# Side-chain choices for a nanobody against an AIG2-like domain

A protein surface that mixes nonpolar side chains, polar groups and exposed backbone poses a problem of matching. A binder must cover the nonpolar parts while giving the polar ones partners to replace the water it displaces. The surface here, formed by helices, strands and loops, belongs to a gamma-glutamylcyclotransferase AIG2-like domain-containing protein from Bacillota, and the binder is a nanobody. All structures and outcomes below are computer predictions of binding, based on how a model rates each interface, and none is measured.

Target sequence: MKETYYFAYGSNMNLDQMAYRCPAASVVENVKLEGYRLTFCGRGKGSGVATILPEEGSQVEGVLWKITPECEKSLDFYEGYPHLYGKEPVLVQGKDGVKREVMAYTMNAPYKDQPAIPSDLYFMGIVEGCHQNGISSRSVTDALKRTRQEVGREKPSHKKTEVSR

Starting nanobody: QVQLVESGGGLVRTGGSLRLSCAASGSTSGILFMKWYRQAPGLQREWIATIRNDGGVAYASSVEGRFTGSRENEETVYLYLNNLEPEDTAVYYCEVQVGGPPRQYWGQGTQVTVSS

Predicted complex (target, then binder):
Amino acid sequence: MKETYYFAYGSNMNLDQMAYRCPAASVVENVKLEGYRLTFCGRGKGSGVATILPEEGSQVEGVLWKITPECEKSLDFYEGYPHLYGKEPVLVQGKDGVKREVMAYTMNAPYKDQPAIPSDLYFMGIVEGCHQNGISSRSVTDALKRTRQEVGREKPSHKKTEVSR
Amino acid sequence: QVQLVESGGGLVRTGGSLRLSCAASGSTSGILFMKWYRQAPGLQREWIATIRNDGGVAYASSVEGRFTGSRENEETVYLYLNNLEPEDTAVYYCEVQVGGPPRQYWGQGTQVTVSS
């Protein structure tokens, strides 16, 4: 039997939620992914979900899971693979400094180009996942702040409201 | 620094029942869920049940309908083994996963032997 290693940086860091989605999955350790940033993007419902985008000099912390083929099938359904998210190999680093190539879900175009604010419930699920694993929630809250700024810049009415007075 | 004590194993006849228990002690803050595994001689360890903090239980298909998991509290769970068959013979292990930096703890296991 071949087990797969999977890097979670969003809602699948939440151990309670993963216990429902993938009851046979096991946490391996916290890991870091260099060269990516966390952000929130969406398919136009006004509810963003987490993804990672390449960004030199940035890093993302998350949880490395060991999953079974049945776990991966369940995750594929949850992630809307292959339409909303695709799979890509990423190079993560654990506490011993050793880098490993593992699977991650990353959002596909065009959705990855559409910043979107997550629902409060979804966002708080990620924050709880950070706390459960001893990962600082600061990068998640910073990603939300950046996403709000990106969405706000795409509303030209802010500048025109000042003019129309 | 979590210690796990499994108990309740033994020798039973085919069709018999046992109750296994797993108790965690030590630095148990942040225990999120507890799992049962088993390992028969010469085989890989098999996941059999996950008992979540809310008391919900998920089972492997090989034991669903015959085994029942339950939670007494955040540190103690049970596994009721019913309608036992010789192929259920194995060492049964409890695993806890503790929050913070993720850590997994295992007990030494309890032997279940089902005679024909």
């Amino acid at each position: 039997m071949k087990e797969t290693y999977y890097f979670a940086y969003g809602s699948n860091m939440n151990l309670d939620q993963m216990a429902y989605r993938c009851p046979a999955a096991s946490v391996v350790e916290n890991v870091k992914l260099e060269g990516y940033r966390l952000t929130f993007c969406g398919r136009g419902k006004g509810s963003g979900v987490a993804t990672i985008l390449p960004e030199e000099g940035s890093q993302v912390e998350g949880v490395l899971w060991k999953i079974t083929p049945e776990c991966e099938k369940s995750l594929d359904f949850y992630e809307g693979y292959p339409h909303l998210y695709g799979k890509e190999p990423v190079l993560v680093q654990g506490k011993d400094g050793v880098k490993r190539e593992v699977m991650a879900y990353t959002m596909n175009a065009p959705y990855k180009d559409q910043p979107a604010i997550p629902s409060d419930l979804y966002f708080m699920g990620i924050v709880e996942g950070c706390h459960q694993n001893g990962i600082s929630s600061r990068s998640v809250t910073d990603a939300l702040k950046r996403t709000r700024q990106e969405v706000g810049r795409e509303k030209p009415s802010h500048k025109k409201t000042e003019v129309s007075r | 620094q979590v210690q796990l004590v499994e108990s309740g194993g033994g020798l039973v006849r085919t069709g018999g029942s046992l109750r296994l228990s797993c108790a965690a002690s030590g630095s148990t803050s942040g225990i999120l869920f507890m799992k049962w595994y088993r390992q028969a001689p010469g085989l890989q360890r098999e996941w059999i049940a996950t008992i979540r903090n809310d008391g919900g239980v998920a089972y492997a298909s090989s034991v669903e309908g015959r085994f029942t998991g339950s939670r007494e509290n955040e540190e103690t769970v049970y596994l009721y083994l019913n309608n036992l068959e010789p192929e259920d013979t194995a060492v049964y292990y409890c695993e806890v996963q503790v929050g913070g930096p993720p850590r997994q703890y295992w007990g030494q296991g309890t032997q279940v032997t089902v005679s024909s």

Residues are numbered sequentially along each chain, without antibody-specific numbering. In the starting model, the nanobody's CDR1 loop covers target Leu15 and Ala19 and reaches the backbone of Ala25. CDR2 meets target Ala19, Tyr20 and Pro23, with framework Trp47 against Pro23 and Ala24. CDR3 runs from target Val27 across to the stretch from Gln132 to Gly134. Each variant makes one substitution in the best design so far, initially the starting nanobody, and is compared with it.

## Variant 1: Pro102Ala

Pro102Ala, in CDR3, underperforms in silico. The original proline rests against target Val27, Glu29, Asn30 and Asn133, whereas the alanine variant cannot be placed reliably on the target. Alanine offers less surface and frees the backbone that the proline ring constrains, and either change could matter.

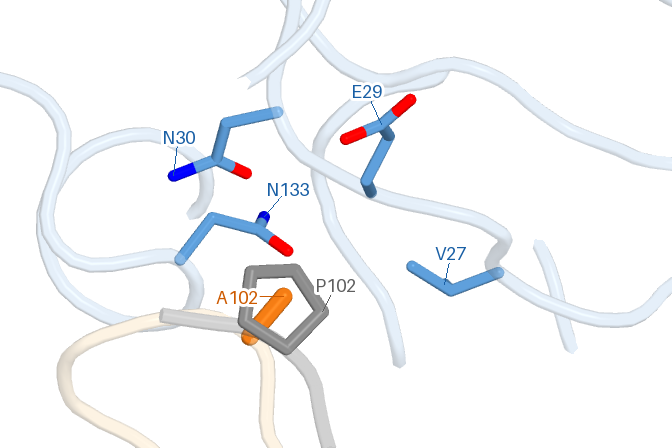
Pro102Ala beside target Val27, Glu29, Asn30 and Asn133, with the old side chain in gray, the new one in orange and target residues in blue. These views use one predicted model apiece and draw its polar contacts as dashes; the text counts only contacts that most of the models share.

## Variant 2: Arg52Trp

Arg52Trp, in CDR2, is expected to be a much weaker binder. Arginine lies along the target helix at Ala19 and Tyr20, and with tryptophan the binding mode becomes uncertain. A rigid, uncharged ring system is probably a poor stand-in for a flexible chain with a flat, charged tip.

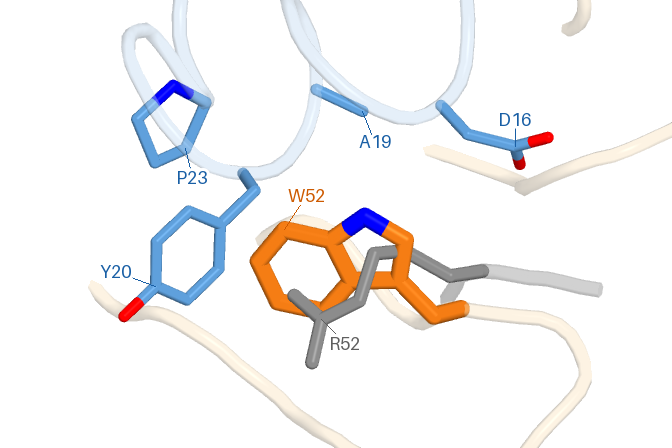
Arg52Trp with target Asp16, Ala19, Tyr20 and Pro23.

## Variant 3: Gln104Met

Gln104Met, in CDR3, performs about as well in silico as the starting design. Glutamine forms a hydrogen bond to the backbone of target Val27, while methionine makes nonpolar contact with the same residue. The two interactions appear roughly interchangeable here, and with no gain the design keeps Gln104.

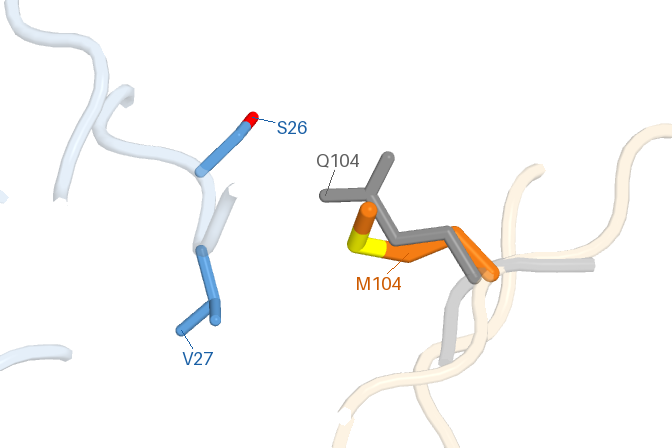
Gln104Met next to target Ser26 and Val27.

## Variant 4: Pro102Gln

A weaker binder is expected from Pro102Gln. Glutamine could in principle hydrogen-bond to target Glu29, Asn30 or Asn133, all touched by this CDR3 proline, but no dependable complex emerges. Polar groups apparently do not make up for the missing ring.

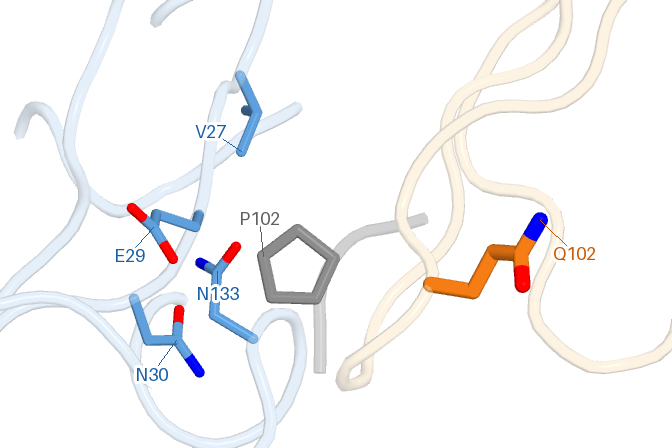
Pro102Gln, laid onto the earlier design's pose, with target Val27, Glu29, Asn30 and Asn133.

## Variant 5: Lys35Arg

Lys35Arg, in CDR1, underperforms in silico. Lysine donates a hydrogen bond to the backbone of target Ala25, and arginine leaves the nanobody's position in doubt. Both residues are positive, so the likely difference is geometry: a compact amine may suit this loop better than a broad guanidinium group.

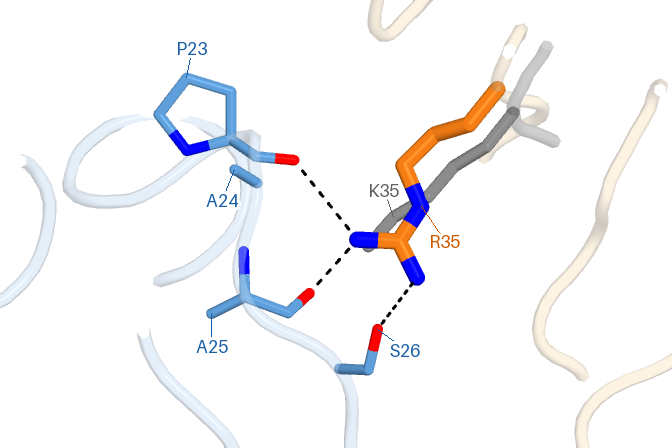
Lys35Arg beside target Pro23, Ala24, Ala25 and Ser26.

## Variant 6: Thr50Ala

In silico, Thr50Ala underperforms by a wide margin. The hydroxyl of this CDR2 threonine hydrogen-bonds to the backbone of target Pro23. Alanine cannot make that bond, and the model finds no convincing arrangement for it. The loss may be costly because a backbone carbonyl shielded from water needs a partner.

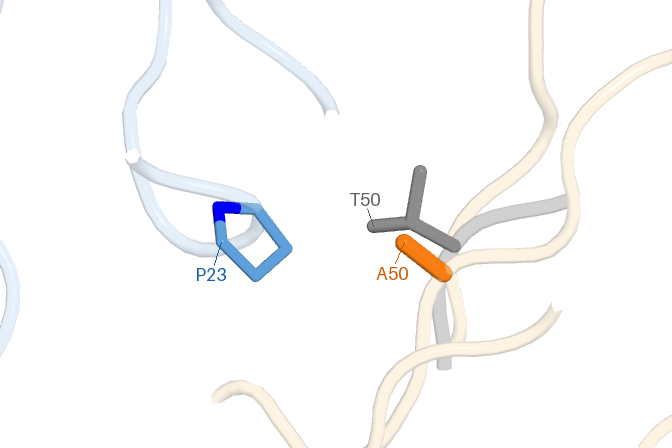
Thr50Ala next to target Pro23.

## Variant 7: Pro102Leu

Pro102Leu is expected to bind far more weakly. Leucine might seem a natural partner for target Val27, yet the proline's contacts give way to an unresolved binding mode. The rest of this patch is polar, and a branched hydrocarbon may crowd it while also relaxing the CDR3 backbone.

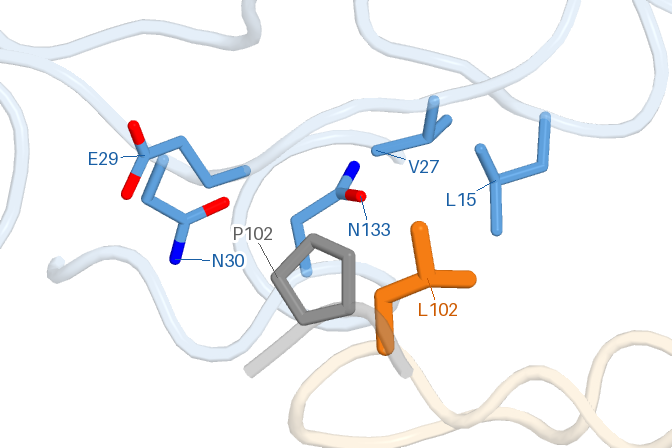
Pro102Leu with target Leu15, Val27, Glu29, Asn30 and Asn133.

## Variant 8: Gln97Phe

Gln97Phe, in CDR3, underperforms heavily in silico. Glutamine sits against target Val27, while the phenylalanine variant has no trustworthy placement. The ring may be too bulky, or the amide may help shape the loop, but the contacts do not settle the cause.

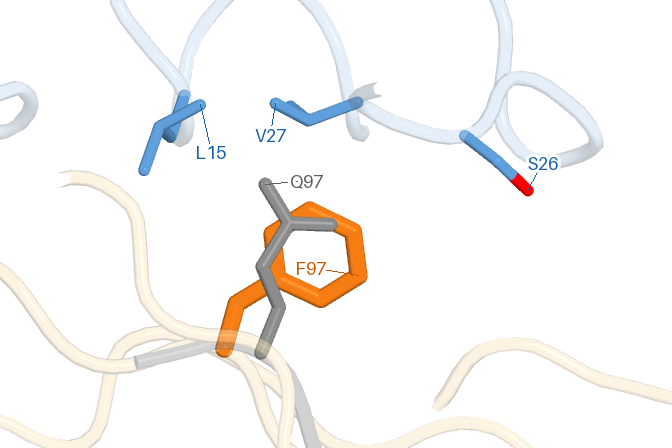
Gln97Phe near target Leu15, Ser26 and Val27.

## Variant 9: Thr50Tyr

With Thr50Tyr, the expectation is a much weaker binder. Tyrosine keeps a hydroxyl but carries it much farther from the CDR2 backbone, and the complex is no longer well defined. The bond to target Pro23 probably requires a donor at threonine's short reach.

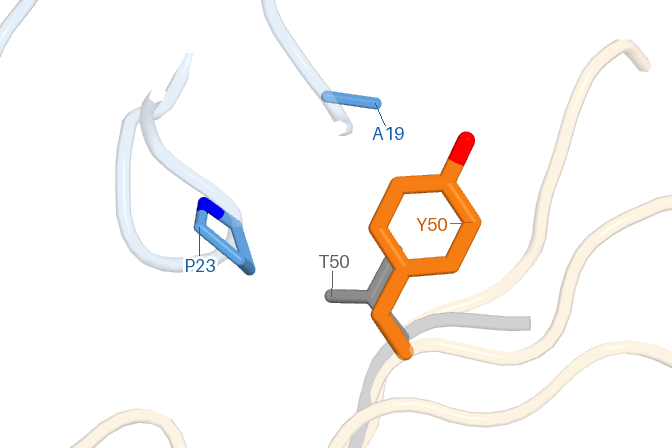
Thr50Tyr with target Ala19 and Pro23.

## Variant 10: Arg52Lys

Arg52Lys underperforms sharply in silico. Lysine preserves the positive charge in CDR2, but the model cannot settle on a replacement for arginine's fit against target Ala19 and Tyr20. Charge alone therefore seems insufficient, which points to the length and shape of arginine.

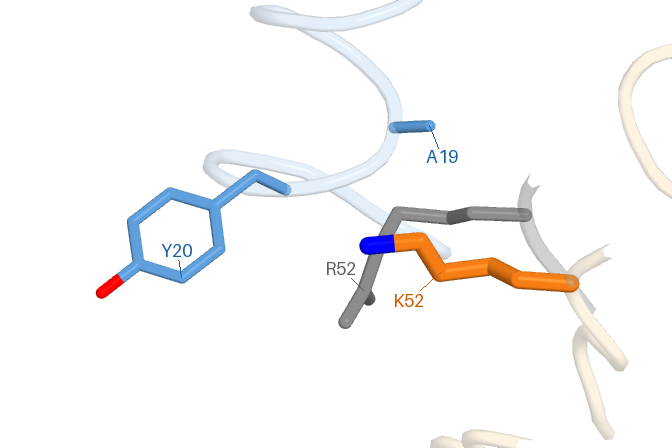
Arg52Lys beside target Ala19 and Tyr20.

## Variant 11: Gly99Asp

Gly99Asp, in CDR3, is expected to be a weaker binder. Glycine only grazes target Gln132, and adding aspartate makes the docking uncertain. A short, negatively charged side chain may be unwelcome at this helix end, where exposed carbonyls already carry partial negative charge.

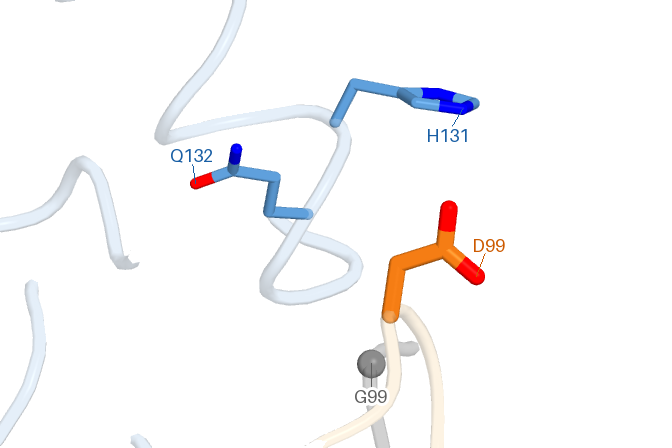
Gly99Asp near target His131 and Gln132.

## Variant 12: Pro102Phe

Pro102Phe underperforms greatly in silico. As with the other replacements for this CDR3 proline, no reliable interface takes the place of its contacts with target Val27, Glu29, Asn30 and Asn133. Leucine and phenylalanine cost more than alanine and glutamine, suggesting that hydrophobic bulk adds to the penalty for removing the ring.

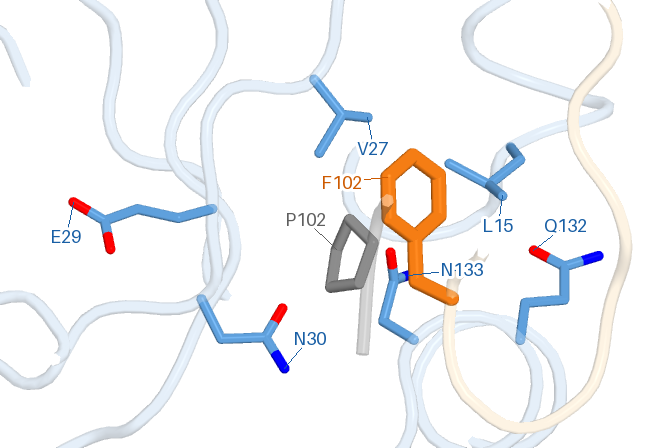
Pro102Phe with target Leu15, Val27, Glu29, Asn30, Gln132 and Asn133.

## Variant 13: Asn53Arg

Asn53Arg, in CDR2, is expected to be a much stronger binder. Asparagine makes only glancing contact with Asp16 on the target helix, whereas arginine forms a salt bridge with it. Greater reach and a complementary charge plausibly turn a marginal contact into a useful one. This variant becomes the best design so far, and Arg53 is carried forward.

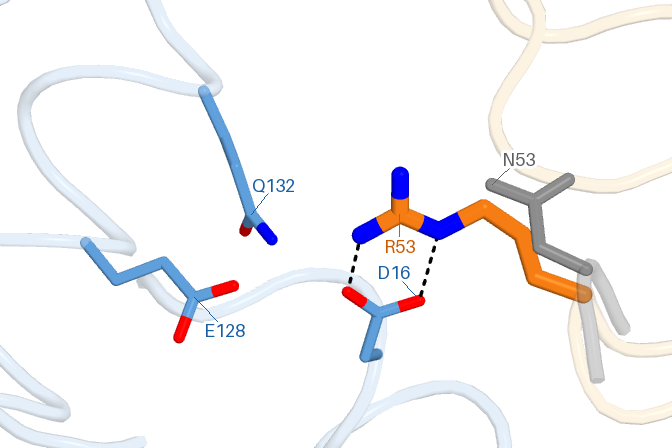
Asn53Arg with target Asp16, Glu128 and Gln132.

## Variant 14: Thr50Met

Thr50Met underperforms the Arg53 design by a large margin in silico. In that design, the CDR2 threonine both touches target Pro23 and hydrogen-bonds to its backbone. Methionine keeps the touch and extends to target Ala19, but loses the bond.

Elsewhere, nanobody Phe33 gains contact with target Asp16, and nanobody Lys35 bonds to the Pro23 backbone. These additions do not rescue the prediction. Together with the alanine and tyrosine results, this suggests that a well-placed hydroxyl is worth more here than extra contact.

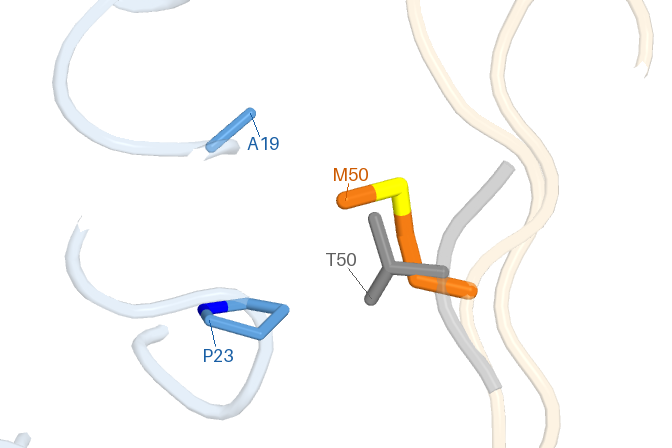
Thr50Met beside target Ala19 and Pro23.

## Variant 15: Arg52Met

Far weaker binding is expected when Arg52Met is made in the Arg53 design. Methionine resembles arginine's flexible stalk, yet it yields no credible pose to replace the CDR2 contact with target Ala19 and Tyr20. The missing guanidinium group is a likely reason.

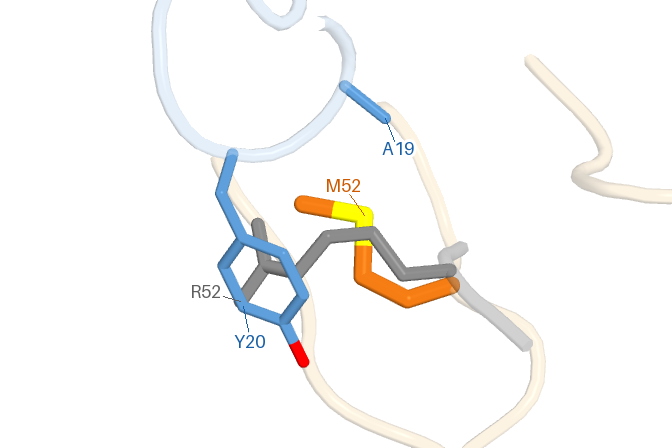
Arg52Met next to target Ala19 and Tyr20.

## Variant 16: Arg52Lys with Arg53 present

Arg52Lys, now made in the Arg53 design, again underperforms severely in silico. This time the contacts can be read: lysine merely brushes target Ala19 and Tyr20, and nanobody Thr50 loses its close packing against target Pro23. Arginine thus appears to fill this space and help seat the neighboring part of CDR2, a role that the new salt bridge does not replace.

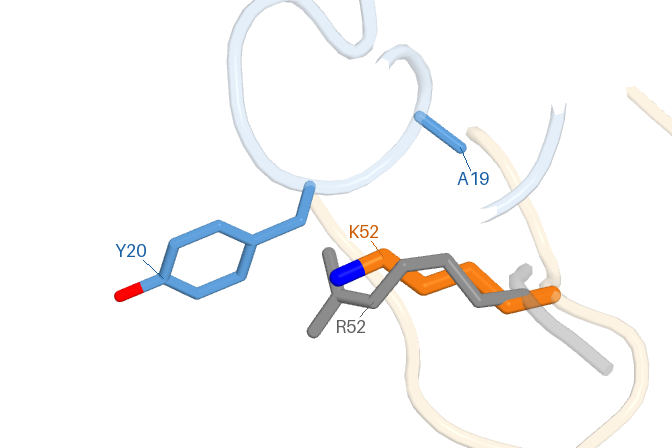
Arg52Lys in the Arg53 design, with target Ala19 and Tyr20.

## Variant 17: Gly99Lys

Gly99Lys, in CDR3, outperforms the Arg53 design in silico. Where glycine scarcely reaches target Gln132, lysine lies against it. Its long chain supplies contact surface, and its positive charge may suit the helix end better than aspartate's negative one, although the two were tried in different backgrounds.

The wider interface also shifts. Nanobody Leu32 gains contact with target Gln132, Trp47 hydrogen-bonds to the backbone of target Pro23, and Gln97 meets target Leu15. Nanobody Pro102, meanwhile, loses contact with target Val27 and Asn30. The benefit may therefore come partly from this rearrangement, and Lys99 is kept.

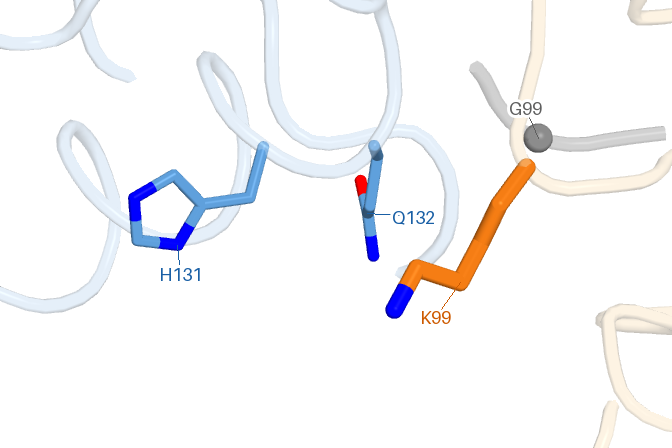
Gly99Lys near target His131 and Gln132.

## The resulting design

The best design overall combines Asn53Arg and Gly99Lys. It far outperforms the starting nanobody in silico, and its interface is predicted with confidence.

Final nanobody: QVQLVESGGGLVRTGGSLRLSCAASGSTSGILFMKWYRQAPGLQREWIATIRRDGGVAYASSVEGRFTGSRENEETVYLYLNNLEPEDTAVYYCEVQVKGPPRQYWGQGTQVTVSS

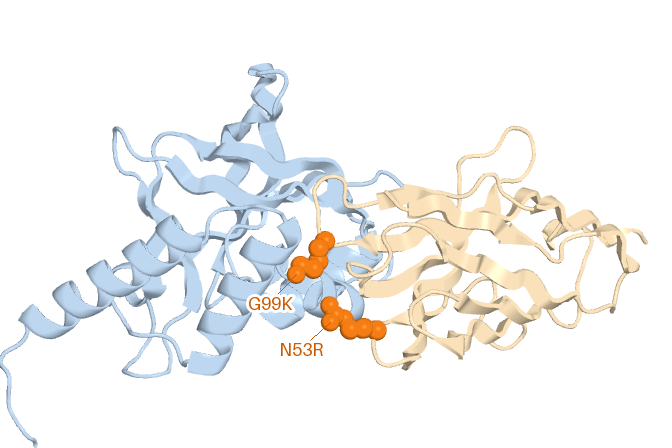
The whole final complex, with the target in pale blue, the nanobody in pale orange and the side chains that differ from the start as orange spheres.

## What this target wants from a binder

Along the target helix from Leu15 to Tyr20, the predictions favor arginine at nanobody position 53 to pair with Asp16, and arginine at 52 to cover Ala19 and Tyr20. At the target loop from Pro23 to Ala25, they favor precisely placed hydrogen-bond donors: threonine at 50 and lysine at 35. In CDR3, they favor lysine at 99 against target Gln132 and accept either glutamine or methionine at 104. Glutamine is preferred to phenylalanine at 97. Proline is preferred at 102, though it was tested only in the starting design and has a smaller contact role in the final one.

Other contacts in the final model were not tested by substitution. Nanobody Leu32, Phe33, Trp47 and Ala58 supply nonpolar surface, while Tyr37 and Asp54 hydrogen-bond to target Ser26 and Tyr20, respectively. Nanobody Gly100 pairs backbone to backbone with target Gln132 and Gly134. Nanobody Arg103 lies against target Leu15 and Val27 and hydrogen-bonds to Asn30 and Asn133.

The predictions disfavor large hydrophobic side chains at nanobody positions 50, 52, 97 and 102, loss of the short hydroxyl side chain at 50, aspartate at 99, and exchanges between lysine and arginine at 35 and 52. They favor keeping the closely fitted contacts and adding long, positively charged side chains at 53 and 99, where the starting nanobody only just reaches the target.